Engineer: A methionine on a helix, close to a strand bearing neighboring leucines, marks this site on a HIT family protein from Clostridia.

The target sequence is: MNCKYCQKRDYLLENEFAYAKFDTNPTTPGHMLIVPKRHVTDYNYLTEQEKEAMHQLVDMSKDALAGIYNPSDYNLSMNVCEANGQAEHLYFNLIPKYVEAENTNTEIA

The starting minibinder is: QRPLEASLHLSPNPRRRRISLRGYMAVMTDDVAREFRRLVRELRRGSPGERQRILRRYEESDDGAAQFAAAIARFFYDELFADQ

This is the structural model for those sequences.
């Protein structure tokens, strides 16, 4: 009961085995978390159904984020599960990428 | 060759190209659905000039459900008003 990810606060999308929410400390605008409903701390313990549910929400989040943020790409990663010997509720980080003003300005011209 | 998503896992959807508005309705939380319905009602009652102001207000909300509702509404804008 003390796991904040088990409490499902402020979430946006939900299917049978997973939910999605905005990260409260976003790396970039639109950073979302995709979280299995079950308290799972290791990717290898996810069922195939849970993996499918999480990926469905990844796809839906990407499409919705395109509506307002229009990112050029996304990074998909997992949280570190065993920092300091304590396993945490597993989730995916879906982090939008944006084209910055690099040494190429092709998207502007 | 295009990375479709973040890393190696970015090529999953060659066959599932379209996520429909009805698909979103099946997975929206109650909070998002409530904000989305409210937003659509406001957009329909507003003039075209008012619609951009309404969308921006939701996008700038500190409520994630309102922001996400606006994201969905923008993504499906033409579909929402195609029966005009």
């Amino acid at each position: 009961m003390n796991c904040k990810y088990c409490q499902k606060r402020d979430y946006l999308l939900e299917n049978e085995f997973a939910y999605a929410k905005f990260d409260t400390n976003p790396t970039t605008p639109g950073h979302m978390l995709i979280v299995p409903k079950r308290h799972v701390t290791d990717y290898n313990y996810l069922t195939e159904q849970e993996k499918e549910a999480m990926h469905q929400l990844v796809d839906m989040s990407k499409d919705a984020l395109a509506g307002i943020y229009n990112p050029s790409d996304y990074n998909l990663s997992m949280n570190v599960c065993e920092a300091n010997g304590q396993a945490e509720h597993l989730y995916f980080n879906l982090i939008p990428k944006y084209v910055e003003a690099e040494n190429t300005n092709t998207e502007i011209a | 060759q295009r990375p479709l998503e973040a890393s190696l896992h970015l090529s999953p959807n060659p066959r599932r190209r379209r996520i429909s508005l009805r698909g979103y309705m099946a997975v929206m939380t109650d909070d998002v659905a409530r904000e989305f319905r409210r937003l659509v009602r406001e957009l329909r009652r507003g003039s075209p000039g008012e619609r951009q102001r309404i969308l921006r207000r939701y996008e700038e909300s500190d409520d994630g459900a309102a922001q996400f509702a606006a994201a969905i509404a923008r993504f499906f804008y033409d579909e929402l008003f195609a029966d005009q």

What are we going on?

Analyst: Structures and outcomes alike are computed from predicted complexes, and none is measured. Each round is compared with the parent sequence, the best design up to that point.

Engineer: Round one is L4Q/Y24N. Binder Leu4 has no steady contact, while Tyr24 lies against target Met60 and Ala64 and hydrogen-bonds to their backbone. What happens?

Analyst: Predicted binding is sharply reduced, and no reliable pose emerges. Asparagine probably cannot match tyrosine's reach or surface, although the substitutions are not separated.

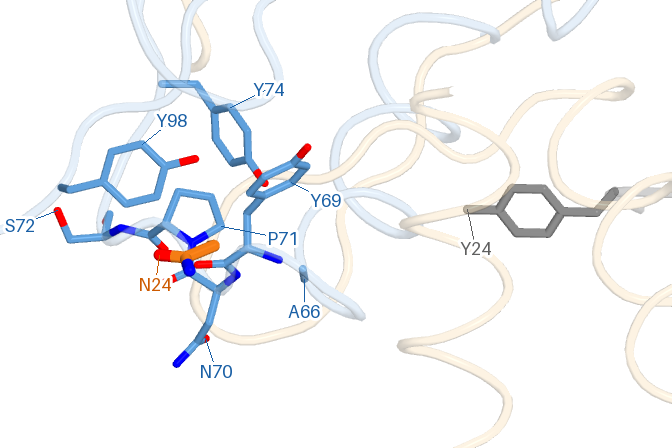
Y24N overlaid on the parent's pose near target Tyr69, Asn70 and Tyr74, with the old side chain gray, the new one orange and target residues blue. In every panel, a dashed line is a polar contact in that particular model; the text follows the consensus of the predictions, so the two can differ.

Engineer: And Y24I/G64F? Besides that tyrosine, it replaces binder Gly64, which grazes target Leu12 and Phe22.

Analyst: The modelled interaction gets weaker. Ile24 keeps contact with target Met60 and Phe64 meets target Phe22, but the pose shifts. Tyrosine's hydrogen bonds disappear, as does the one from binder Thr29 to target Tyr11. Added greasy contact seems not to compensate.

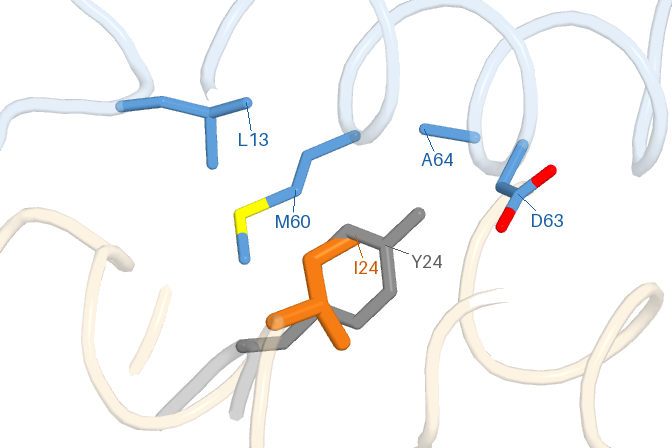
Y24I beside target Leu13, Met60, Asp63 and Ala64.

Engineer: Binder Phe68 nestles among target Leu12, Leu13, Phe22, Met32 and Ala64. What does F68S do?

Analyst: Predicted affinity is far lower, with no dependable pose. This substitution stands alone, so the ring looks essential: small, polar serine would leave that hydrophobic patch uncovered.

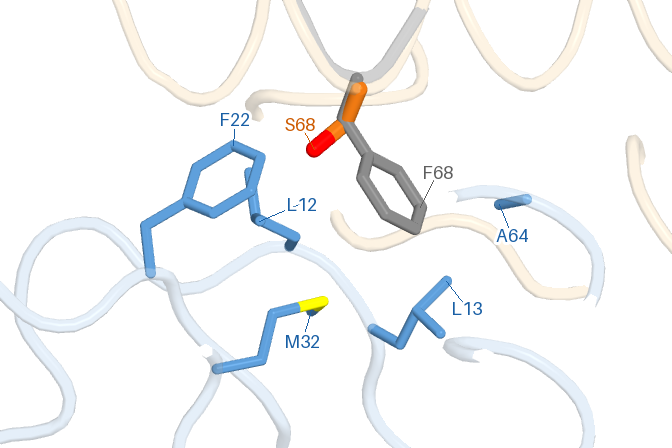
F68S overlaid on the parent's pose, with target Leu12, Leu13, Phe22, Met32 and Ala64.

Engineer: Y24Q/V32G changes the same tyrosine and binder Val32, which rests on target Leu12.

Analyst: Predicted binding is greatly reduced, and the binder has no convincing placement. Glutamine lacks the ring, while glycine removes packing and can loosen a helix. Either could be responsible.

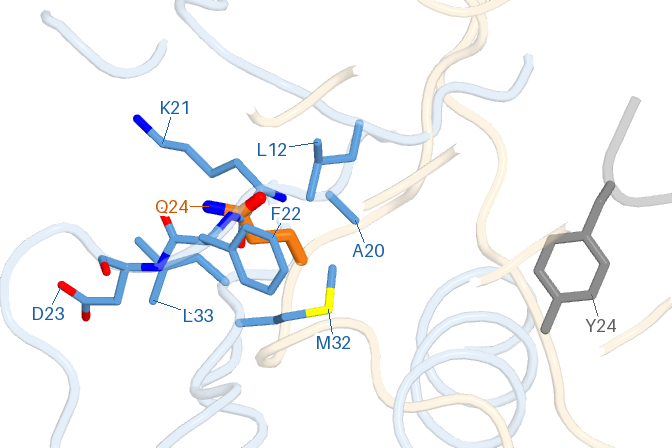
Y24Q overlaid on the parent's pose near target Leu12, Phe22 and Met32.

Engineer: What about A65I, where the binder's alanine just brushes target Leu12?

Analyst: Predicted binding is essentially unchanged. Isoleucine only skims target Tyr11 and Leu12, suggesting a peripheral position. Binder Ile19 also loses touch with target Asp59.

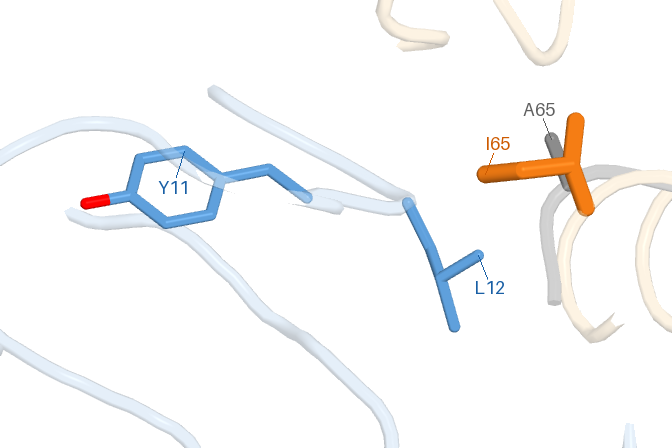
A65I beside target Tyr11 and Leu12.

Engineer: I19F changes a binder loop residue lying against target Asp59, Met60 and Asp63.

Analyst: Predicted binding is improved, so I19F enters the parent sequence. Phe19 covers target Asp59 and Met60, and aromatic rings generally pair well with methionine. Binder His9, Leu10 and Ser11 also gain hydrogen bonds to target Asp73, Tyr74 and Lys62, respectively, while binder Tyr24 loses its bond to Ala64. The benefit may therefore be partly indirect.

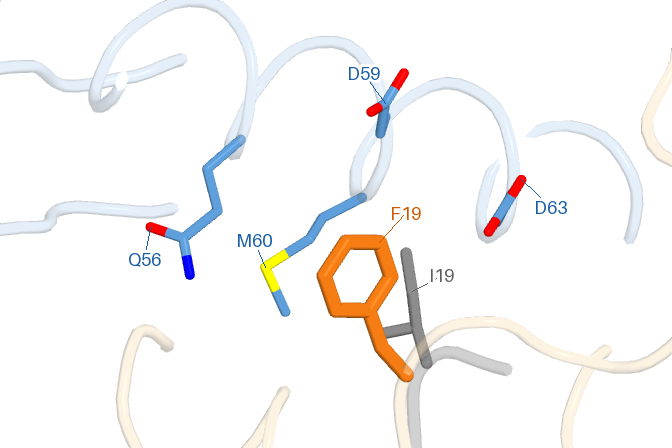
I19F with target Gln56, Asp59, Met60 and Asp63.

Engineer: Now T29L/E59I. Binder Thr29 sits on target Tyr11, Leu12 and Leu13, hydrogen-bonding to the backbone of Tyr11 and Leu12. Binder Glu59 leans on target Ile68.

Analyst: The modelled interaction gets much weaker, leaving no trustworthy pose. Leucine has no hydroxyl to offer that backbone, a plausible cause, though E59I may contribute.

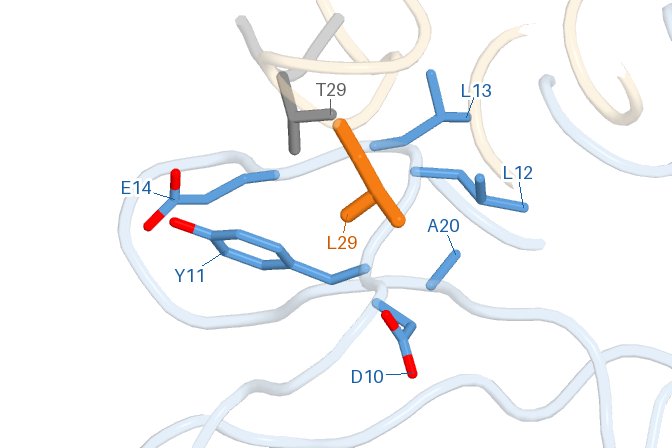
T29L overlaid on the parent's pose beside target Tyr11, Leu12, Leu13 and Glu14.

Engineer: How does A6Q/Y24Q fare? Binder Ala6 touches target Met78, and Tyr24 still covers target Met60 and Ala64.

Analyst: Predicted affinity is much lower, and the pose is uncertain. Every replacement of Tyr24 has cost something, which implicates the tyrosine, although each comes with another substitution.

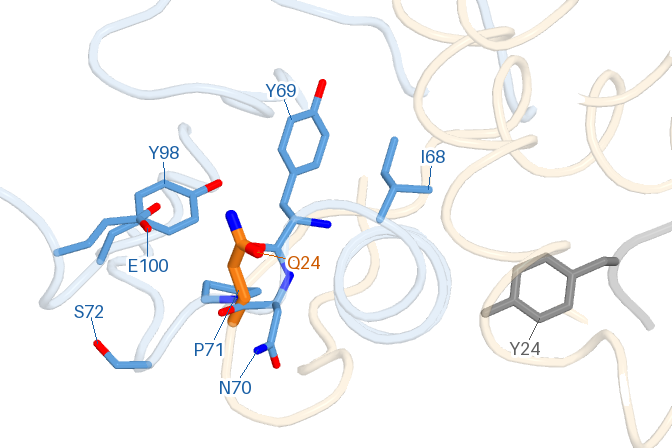
Y24Q overlaid on the parent's pose near target Ile68, Tyr69 and Asn70.

Engineer: V32W replaces the binder valine on target Leu12.

Analyst: Predicted binding is heavily reduced, with no settled pose. Tryptophan probably cannot fit there. Together with the glycine variant, this suggests a need for moderate size.

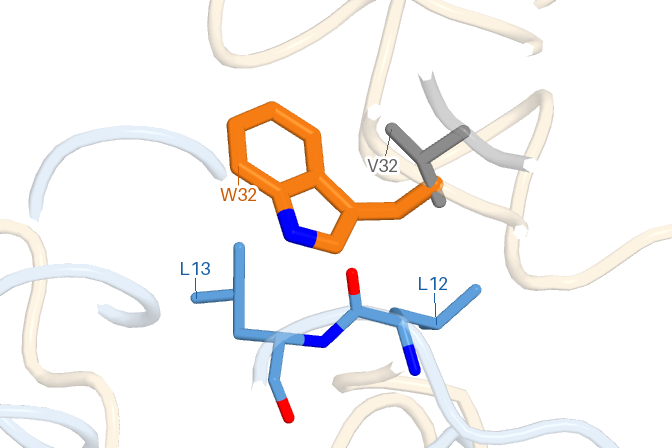
V32W overlaid on the parent's pose beside target Leu12 and Leu13.

Engineer: And N13K, at a binder loop residue that grazes target Lys62?

Analyst: Predicted affinity stays about the same. Lys13 makes no lasting contact, so the position probably contributes little.

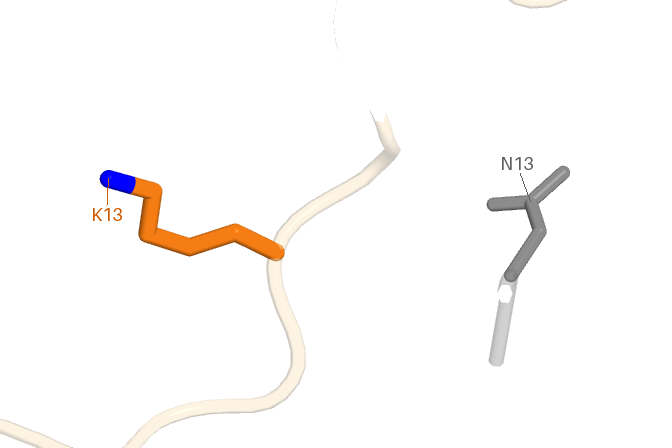
N13K with the old binder overlaid on the new pose and no target residue close enough to draw.

Engineer: In Q1E/L10V, binder Gln1 has no steady partner. Leu10 contacts target Lys62, Tyr74 and Leu76, with a backbone hydrogen bond to Tyr74.

Analyst: Predicted binding is effectively unchanged. Glu1 stays free, and Val10 merely brushes target Lys62 and Asp73. Leucine's contacts appear dispensable.

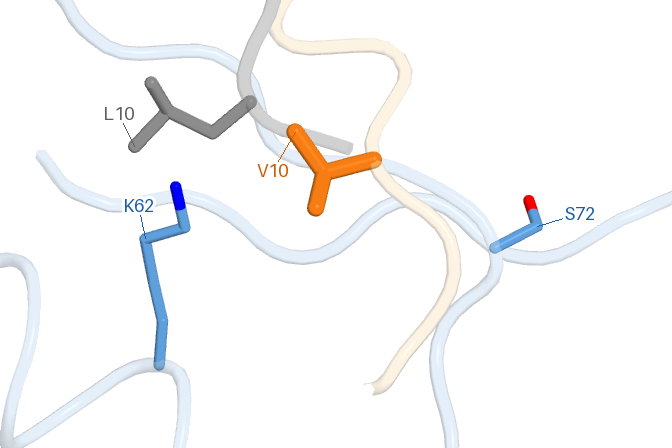
L10V near target Lys62 and Ser72, with the old binder overlaid on the new pose.

Engineer: Binder Ala71 touches target Ala64 and Ile68. What comes of A71L?

Analyst: The modelled interaction holds level. Leucine keeps target Ile68 and trades Ala64 for Tyr69, apparently an even exchange, so the parent retains alanine.

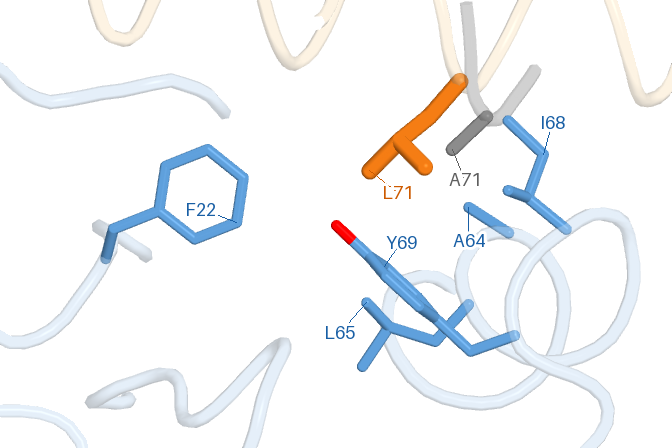
A71L among target Phe22, Ala64, Leu65, Ile68 and Tyr69.

Engineer: G23P/R74K changes binder Gly23, in slight contact with target Met60, and Arg74, which lies on target Gly67 and Ile68.

Analyst: Predicted binding is drastically reduced, and no credible pose remains. Proline could distort the helix carrying binder Tyr24, but the lysine cannot be cleared of blame.

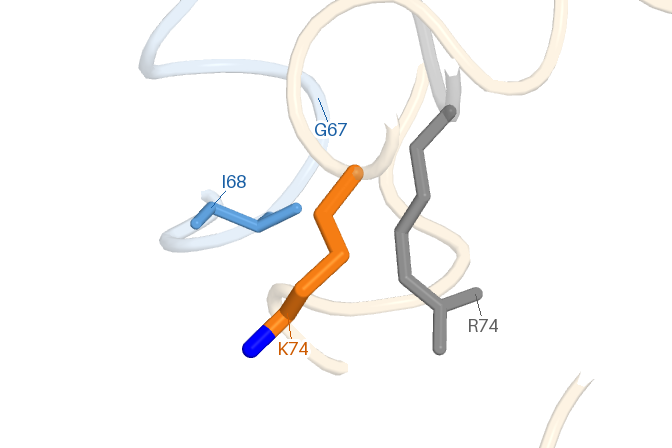
R74K overlaid on the parent's pose beside target Gly67 and Ile68.

Engineer: T29Y/V32R replaces the binder threonine bonded to the target backbone and the valine on target Leu12.

Analyst: Predicted affinity is far lower, again without a reliable pose. Tyrosine's hydroxyl probably sits too far out to mimic threonine's, and arginine brings bulk and charge to a nonpolar contact.

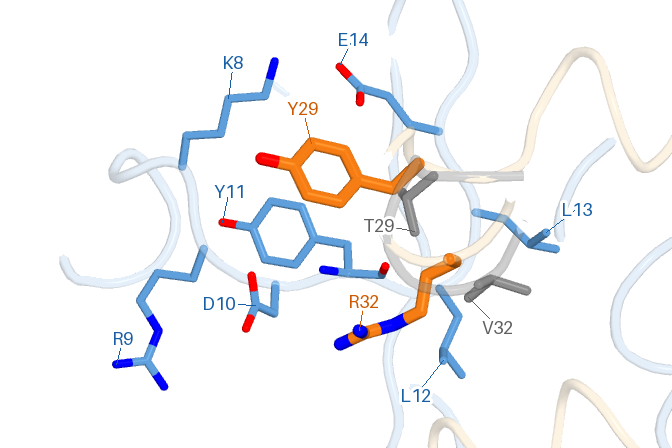
T29Y/V32R along the target stretch from Lys8 to Glu14.

Engineer: What about T29M/A71Y, changing that threonine and the binder alanine on target Ala64 and Ile68?

Analyst: The modelled interaction gets much weaker. Met29 lies along target Tyr11 through Glu14 and keeps the backbone-to-backbone bond with Leu12, but loses threonine's other hydrogen bonds. Tyr71 reaches target Phe22, Leu65, Ile68 and Tyr69, bonding to the last. The pose shifts, and binder Leu10, Ser11 and Glu59 lose contacts. The extra bulk may displace the binder.

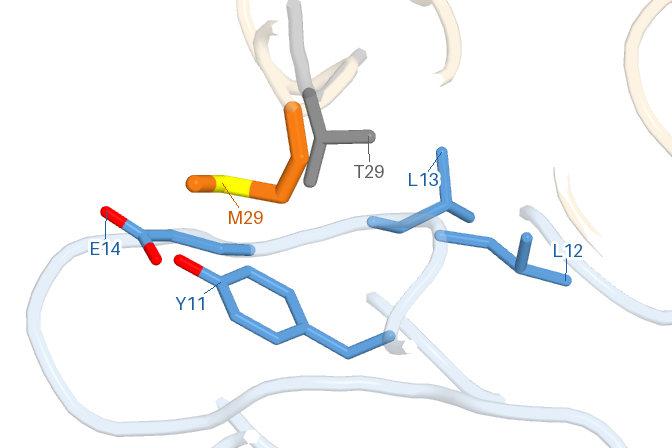
T29M beside target Tyr11, Leu12, Leu13 and Glu14.

Engineer: Then L8E/R74Y. Binder Leu8 contacts target Leu76 and pairs with its backbone, while Arg74 rests on target Gly67 and Ile68.

Analyst: Predicted affinity is higher, and both substitutions join the parent sequence. Tyr74 keeps arginine's partners, and a flat ring may suit the surface that glycine leaves open. Glu8 has no steady contact, and as the pose shifts, binder His9 and Leu10 lose their hydrogen bonds. The contacts don't fully explain the gain, and neither substitution can take sole credit.

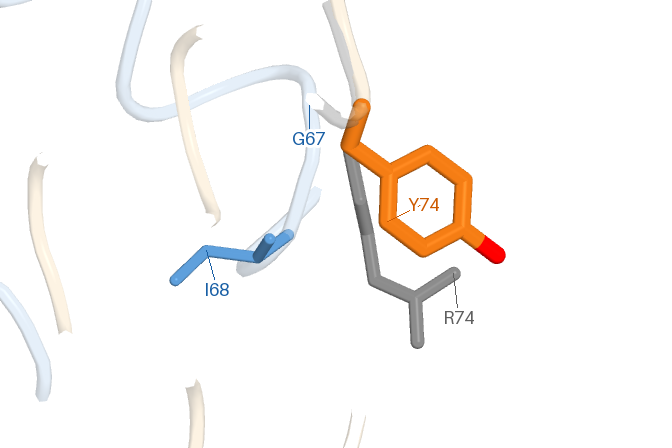
R74Y beside target Gly67 and Ile68.

Engineer: Q1M/R2Q alters the binder's tip, where neither residue has a steady target contact.

Analyst: Predicted binding is unchanged, or nearly so. The replacements also stay free, presumably outside the interface.

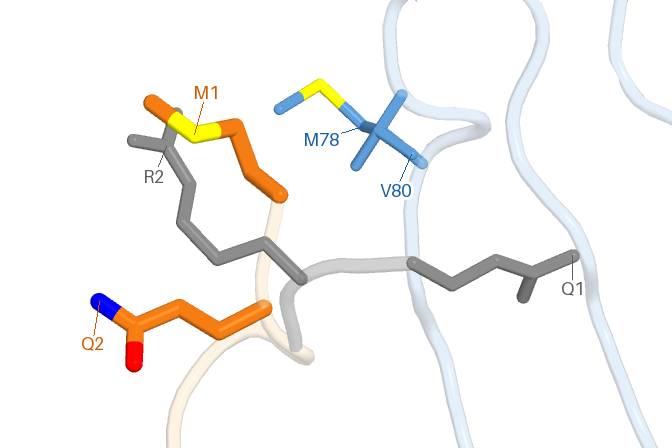
Q1M/R2Q near target Met78 and Val80, with the old binder overlaid on the new pose.

Engineer: And T29S/F75V? Binder Thr29 still bonds to the backbone of target Tyr11 and Leu12, and Phe75 lies on target Asp63.

Analyst: Predicted binding is improved, and the pair is carried forward. Ser29 preserves the hydrogen bonds while giving up target Leu13, and Val75 only skims target Asp63, Ala64 and Gly67. Binder Tyr24 regains its bond to Ala64, Val27 reaches target Asn15, and Phe19 loses target Gln56. Smaller side chains may let the binder settle better, though their separate effects are unknown.

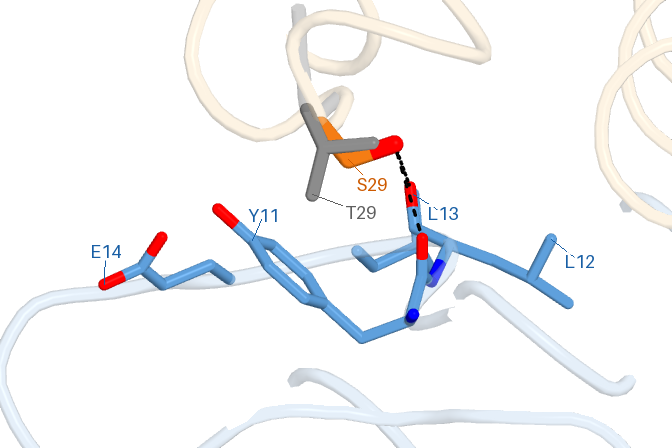
T29S with target Tyr11, Leu12, Leu13 and Glu14.

Engineer: E59R/F68E changes binder Glu59, on target Ile68, and Phe68, in the patch around target Phe22.

Analyst: The modelled interaction gets far weaker, with no dependable pose. Burying glutamate among nonpolar residues is probably costly, consistent with F68S, though Arg59 may add to the loss.

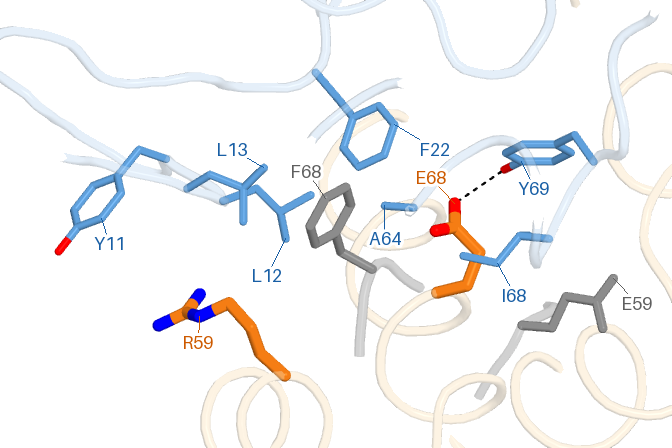
E59R/F68E with target Leu12, Leu13, Phe22, Ala64 and Ile68.

Engineer: Which design comes out best overall?

Analyst: The one carrying L8E/I19F/T29S/R74Y/F75V. Its predicted binding is greatly improved over the start, and its interface is modelled with confidence.

Its sequence is: QRPLEASEHLSPNPRRRRFSLRGYMAVMSDDVAREFRRLVRELRRGSPGERQRILRRYEESDDGAAQFAAAIAYVFYDELFADQ

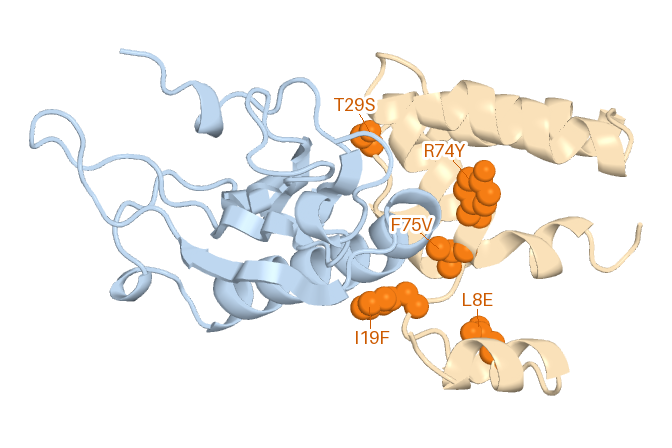
The whole final complex, with the target pale blue, the binder pale orange and side chains that differ from the start as orange spheres.

Engineer: So what does this target want from a binder?

Analyst: The predictions favor aromatic cover for its nonpolar surface: binder Phe68 in the patch around target Leu12, Leu13, Phe22 and Met32, and Phe19 and Tyr24 on target Met60, with the tyrosine also bonding to the helix backbone. Binder Tyr74 over target Gly67 and Ile68 and the smaller Val75 are favored too, though each arrives with another substitution.

Along the target strand, they favor a small hydroxyl side chain at binder position 29, a modest hydrophobic one at 32, and Val27 pairing its backbone with target Glu14. In the final model, binder Arg18 forms salt bridges with target Asp59 and Asp63, and Gln67 hydrogen-bonds to target Tyr69, but neither is varied.

The predictions argue against polar or charged replacements for binder Phe68, tryptophan at 32 and, less directly, losing Tyr24, bulk at 29 or proline at 23. Substitutions at binder positions 1, 2, 10, 13 and 65 make little predicted difference.